# Recognition of a DUF2808 domain-containing protein by a minibinder

An isoleucine on a strand of the target, a DUF2808 domain-containing protein, lay where a loop and the first two strands of a 65-residue minibinder converged. Nearby, the binder's first and third strands paired with target backbone, while its helix covered largely nonpolar side chains.

Target sequence: MRAGKCSQELGLARRGMRLALAVLVMGSLGSLVMPHSAEAQSGLVITGSEGVPVLSYRLDFGGVRSRLDRYRLTIPPQNVAVAEVQINGDRNFDGRIDPESVRLEVEGRPVELDQVYWNEEFRSLEVVARQPIAAGQEIRLVLSNVRNPSSAGIYRVEARVRGTEPNPLFRNVGNWLITIEDPERIGF

Starting binder sequence: SIFEIAKEIAKSLAKLFEALGVPPANAAAKVLIDYDDDDDDDDEYYILYLLLNSDGEYEFYLKKQ

The two are predicted to dock like this:
């Protein structure tokens, strides 16, 4: 039987595009009290940043809610020498960062740090290298002894860098979209 | 471009969330896109992330696999 799975184009495809859909919805579901969808429709705001990449990361212990973990956050090579790295966490990130356990690595080698500042209220981590990191080098920010947030979900962490040019400003160089799991809400 | 396609998919998903009455909490979705509309012979795979931020605005992000 010829299957009519002719891909349907879904209104988005021309030729050759296929949509394989895996949708995971996370967040609060308890506020469905008013089905006023017709009125909310006019206030829909959607933004995206072309040219601001989603950055690679690794969680050493699986990203399980409320548990200790180690974050390895990759910052791509920059076109200027990097004096400071800043990360700004999601407002919903209620985990814990240990500023004494923060490292920067380049090519697997530790980078000497001048200062590490953690602002828990703003979820902002600032890491100052003792000497600027040369342009063109990939940087790994390693956060040991992190307590994952209490809720499963995707947490956006903004990466900013400050170069060595005169009057340097922080600029957004990408975002990590960190997935926190609750694989054992059933019985872990 | 893949960015414009991702934006249209994000709009469709956001409208679906609004129709379902998804609360303004940290809602998130991932969509795998198999993109084959360029001159290269290889399929390119992207993950589209759609997040509802705490200001009630949707943000989308695109990651090439």
């Amino acid at each position: 039987m010829r299957a009519g799975k002719c891909s349907q184009e879904l209104g988005l495809a021309r030729r050759g595009m296929r949509l394989a859909l895996a949708v995971l919805v996370m967040g609060s579901l308890g506020s469905l009290v008013m089905p006023h969808s017709a009125e909310a429709q006019s206030g829909l705001v959607i933004t995206g940043s072309e040219g601001v990449p989603v950055l690679s990361y690794r969680l050493d212990f699986g990203g399980v809610r409320s548990r200790l973990d180690r974050y390895r956050l990759t910052i791509p090579p920059q076109n200027v020498a990097v004096a400071e790295v800043q990360i700004n966490g999601d407002r919903n990130f209620d985990g814990r960062i240990d500023p004494e356990s923060v490292r920067l690595e380049v090519e697997g080698r530790p980078v000497e740090l001048d200062q590490v500042y953690w602002n828990e209220e703003f979820r902002s981590l600032e890491v100052v290298a003792r000497q600027p990191i040369a342009a063109g080098q990939e940087i790994r920010l390693v956060l040991s002894n992190v307590r994952n947030p209490s809720s499963a979900g995707i947490y956006r962490v903004e990466a900013r860098v400050r170069g060595t040019e005169p009057n340097p400003l922080f600029r957004n160089v990408g975002n990590w979209l960190i997935t926190i799991e609750d694989p054992e809400r059933i019985g872990f | 471009s893949i960015f414009e396609i991702a934006k249209e998919i994000a709009k469709s998903l956001a409208k679906l969330f609004e129709a379902l009455g998804v609360p303004p909490a940290n809602a998130a979705a991932k969509v795998l896109i198999d993109y084959d509309d360029d001159d290269d012979d290889d399929d390119e795979y992207y993950i589209l992330y759609l997040l509802l931020n705490s200001d009630g605005e949707y943000e989308f992000y695109l990651k090439k696999q």

All structures and outcomes here were computed, and none was measured in an assay. Each round mutated the best design so far and was judged against it.

## Round 1: P23Q+E57R

Binder loop residue Pro23 grazed target Leu29 and Leu32, and Glu57, on the third strand, rested on target Val45. The predicted effect of P23Q+E57R was negligible. Gln23 brushed target Ser31 and Val33, and Arg57 still met Val45, suggesting that this contact tolerated either charge. Neither mutation was kept.

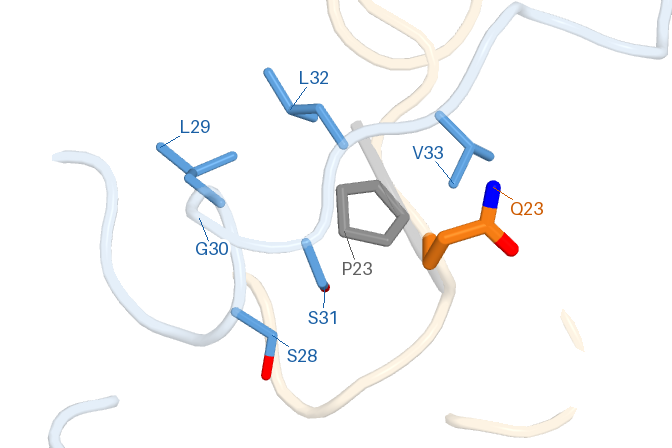
P23Q, with the old side chain gray, the new one orange and target residues Ser28 to Val33 blue. Dashes in these pictures mark polar contacts in a single prediction; the text goes by what most predictions agree on, which may be fewer bonds.

## Round 2: F3Y

Phe3, early in the binder's helix, lay against target Gly48, Ser49 and Glu50. F3Y made for an essentially unchanged binder in the prediction. Tyr3 retained only Glu50, but binder Tyr61 picked up Ser49, perhaps compensating. Phenylalanine stayed.

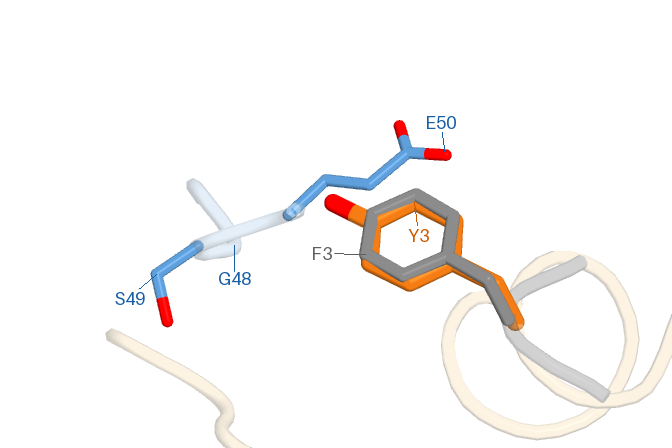
F3Y beside target Gly48, Ser49 and Glu50.

## Round 3: N26Q

Binder loop residue Asn26 touched target Asn92 and hydrogen-bonded to the backbone of target Ile154. The computed effect of N26Q was favorable for binding, and it was carried forward. Gln26 only skimmed target Ala152, while binder Ser54 and Tyr61 gained packing against target Arg91 and Ser49, respectively. The longer amide may have let the binder settle differently, since its own contacts did not explain the gain.

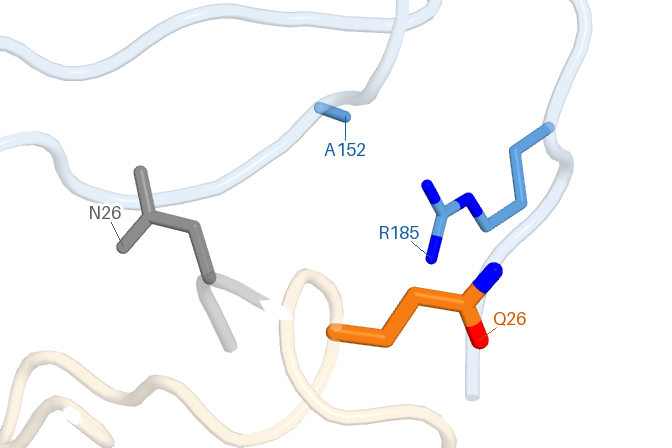
N26Q near target Ala152 and Arg185, with the old binder laid onto the new pose.

## Round 4: Q26Y+Y58R

Binder Gln26 lightly touched target Ala152. Tyr58, on the third strand, covered target Leu44 and Ile46 and paired its backbone with target Val45 and Thr47. With Q26Y+Y58R built in, the target was predicted to find a far looser partner, and the pair was dropped. No reliable pose emerged. Replacing an aromatic ring with a charge beside nonpolar residues was a plausible cause, but neither mutation was tested alone.

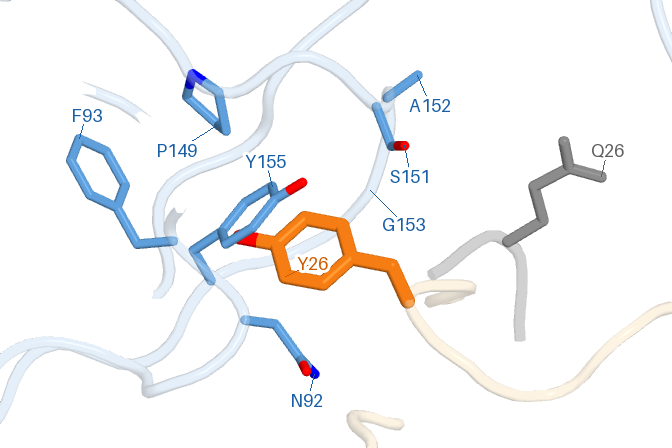
Q26Y laid onto the earlier design's pose, near target Asn92, Ala152 and Tyr155.

## Round 5: L51E

Leu51, on the binder's second strand, leaned on target Ile154. L51E was strongly unfavorable in the prediction, and leucine stayed. The variant could not be placed with confidence. Glutamate probably paid to shed water beside a hydrocarbon side chain that offered no polar partner in return.

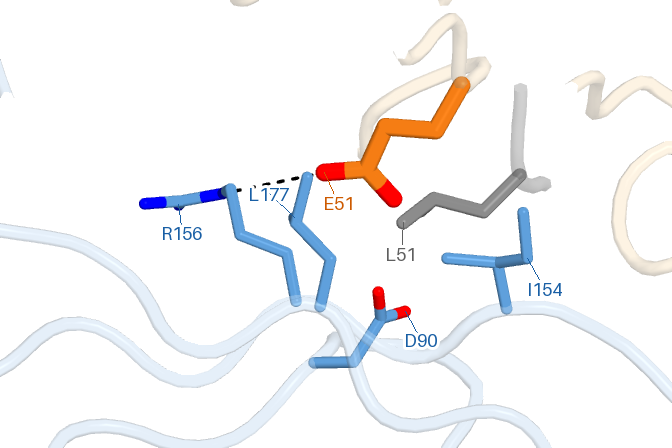
L51E among target Asp90, Ile154, Arg156 and Leu177.

## Round 6: K15Q

Lys15, in the binder's helix, just reached target Leu44. Against the target, K15Q made for about the same predicted binding. Gln15 sat more fully on Leu44, apparently to little benefit, and was not adopted.

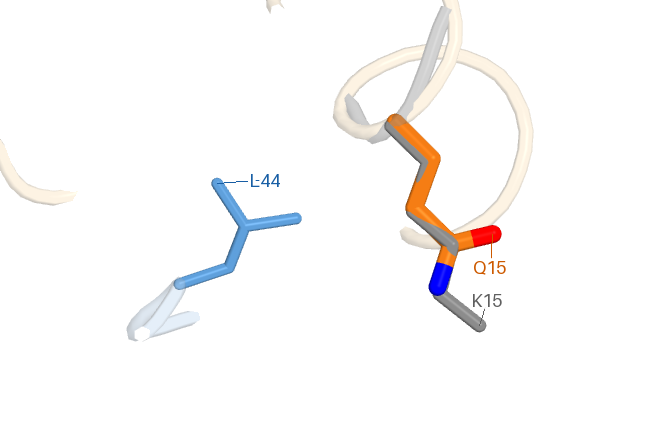
K15Q beside target Leu44, with the old binder laid onto the new pose.

## Round 7: E59R

Glu59, on the binder's third strand, formed a salt bridge with target Arg156. The modelled effect of E59R was unfavorable for binding. Arg59 hydrogen-bonded to target Thr47 instead, probably a poor exchange for an ion pair, especially with like charges now close together. Glutamate was retained.

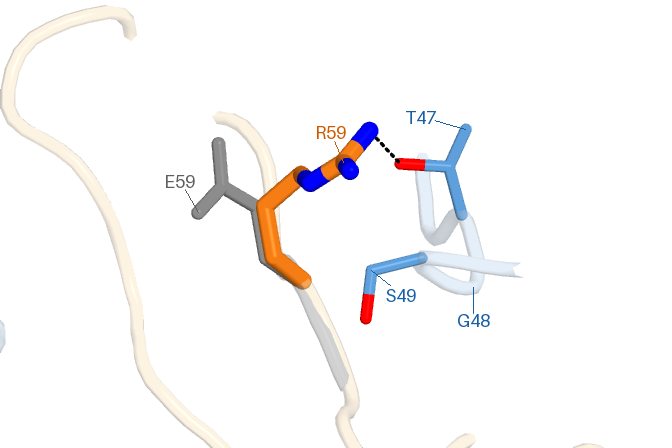
E59R near target Thr47, Gly48 and Ser49, with the old binder laid onto the new pose.

## Round 8: L52R+K63E

Leu52, on the binder's second strand, grazed target Asn92, and Lys63, on the third, lay on target Val54. Given L52R+K63E, the target was expected to find a tighter partner, and both were carried forward.

Arg52 hydrogen-bonded through its backbone to Asn92, and Glu63 stayed on Val54. Binder Glu18, Ala25 and Ala28 gained contacts with target Gln41, Asn92 and Gly153, respectively. A closer fit around Asn92 may have helped, though the credit could not be divided.

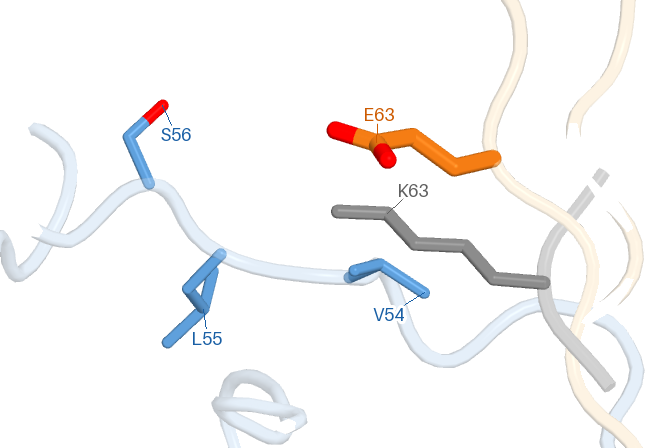
K63E beside target Val54, Leu55 and Ser56.

## Round 9: A28N

Ala28, on the binder's first strand, paired with the backbone of target Met26 and nestled against that residue, Gly153 and Ile154. A28N had no appreciable predicted effect. Asn28 hydrogen-bonded to the Ile154 backbone, but the Met26 pairing vanished, as did that of binder Gln26 with target Gly27. Gains and losses seemingly cancelled, and alanine stayed.

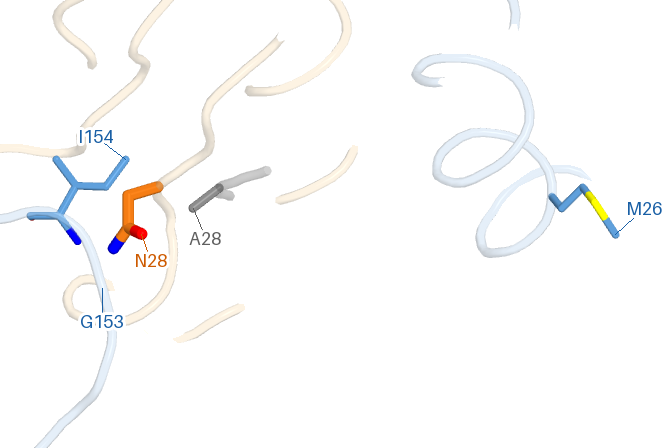
A28N among target Met26, Gly153 and Ile154.

## Round 10: F3Y+L20P

In the binder's helix, Phe3 contacted target Gly48 and Glu50, and Leu20 brushed target Leu32. F3Y+L20P made for a worse predicted binder and was discarded. Tyr3 added a hydrogen bond to the Gly48 backbone, Pro20 had no lasting contact, and binder Phe17, Glu18 and Ala25 lost packing. Proline, which lacks a backbone amide hydrogen, may have distorted the helix end. The earlier neutrality of F3Y fitted that reading without proving it.

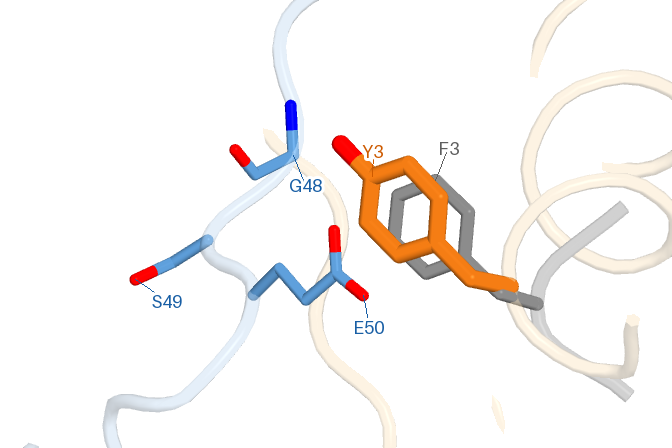
F3Y with target Gly48, Ser49 and Glu50.

## Round 11: E4L+I5V

Binder helix residue Glu4 had no persistent partner, while Ile5 touched target Met17 and Leu19. The computed effect of E4L+I5V was neutral for binding. Leu4 likewise found no partner, and the shorter Val5 kept only Met17, hinting that Leu19 contributed little. The pair was not kept.

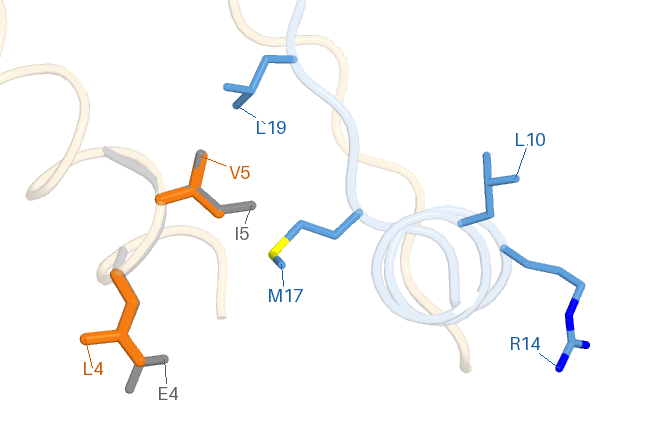
E4L+I5V near target Leu10, Arg14, Met17 and Leu19.

## Round 12: D34Y

Asp34, on the binder's first strand, rested against target Ala20. With D34Y in place, the target was predicted to find a tighter partner, and the mutation was carried forward.

Tyr34 lay along target Arg18 and paired its backbone with Ala20. Binder Asp43 lost its salt bridge to Arg18, while binder Ser54 gained hydrogen bonds to target Asp90. Tyrosine suits a strand better than aspartate and offers arginine a broad face, either of which may have helped.

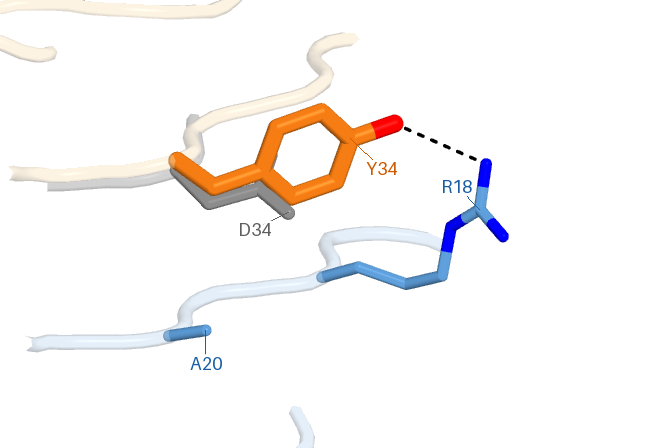
D34Y beside target Arg18 and Ala20.

## Round 13: F3Y+K15Q

Binder Phe3 still met target Gly48 and Glu50, and Lys15 skimmed target Leu44. F3Y+K15Q was unfavorable in the prediction and was set aside. Tyr3 kept the same partners, and Gln15 grazed target Ala40, Gln41 and Leu44. Binder Phe17, Ala25 and Gln26 lost packing, suggesting a shift of the helix and following loop that this round could not assign to either mutation.

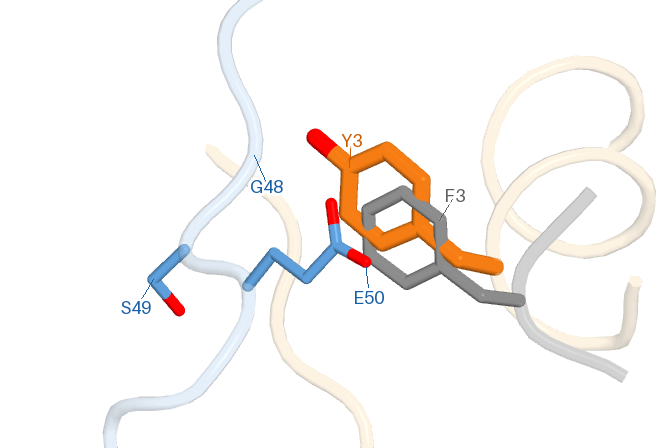
F3Y near target Gly48, Ser49 and Glu50.

## Round 14: S12A

Ser12, in the binder's helix, made no sustained contact with the target. S12A made for a worse binder in the model, and serine stayed. Ala12 was equally detached, yet binder Tyr34 lost its packing on target Arg18, and binder Ser54 its bonds to target Asp90. Nothing in the local contacts explained these distant losses.

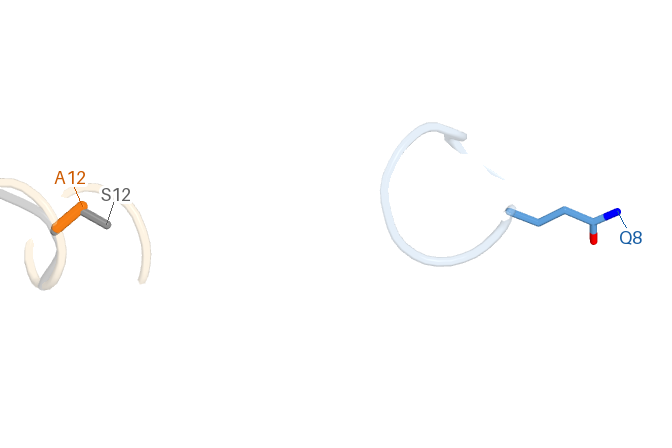
S12A near target Gln8.

## Round 15: K15Q

Binder Lys15, still at the edge of target Leu44, was again mutated alone. The predicted effect of K15Q was now unfavorable for binding, and lysine stayed. Gln15 settled on Leu44 and binder Ala14 reached target Ile46, but the bonds from binder Ser54 to target Asp90 disappeared. Those bonds had not yet formed in round 6, which might explain why the same mutation was harmless then.

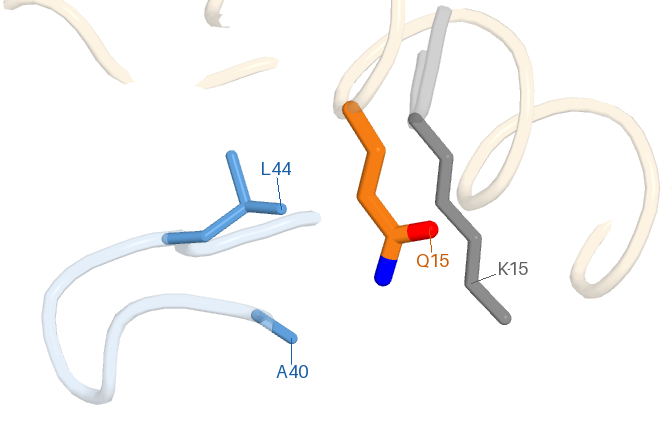
K15Q beside target Ala40 and Leu44.

## The resulting design

The overall best design, from round 12, carried N26Q+D34Y+L52R+K63E. It was predicted to bind far better than the starting design, with a confidently modelled interface.

Final binder sequence: SIFEIAKEIAKSLAKLFEALGVPPAQAAAKVLIYYDDDDDDDDEYYILYLLRNSDGEYEFYLEKQ

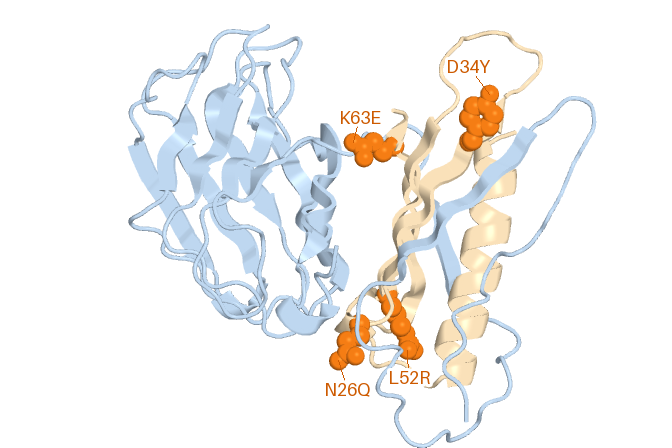
The final complex, with the target pale blue, the binder pale orange and the mutated side chains as orange spheres.

## What this target wants from a binder

The predictions favored backbone pairing along the binder's first strand, with target Arg18 to Met26, and along its third, with target Val45 to Ser49. Nonpolar and aromatic side chains accompanied this pairing: binder Leu51 on target Ile154, and binder Tyr58 and Phe60 on target Ile46. The models also preferred an acid at binder position 59, facing target Arg156, tyrosine at 34 and glutamine at 26. Binder Arg52 and Glu63 were supported only as a pair.

The predictions argued against an acid at binder position 51, a charge reversal at 59 and, in the final background, S12A or K15Q. Tyrosine at 26, arginine at 58 and proline at 20 were suspect, though each was tested only in combination. An added local contact was often not enough, so the changes to avoid included those that disturbed the wider fit, notably between binder Ser54 and target Asp90.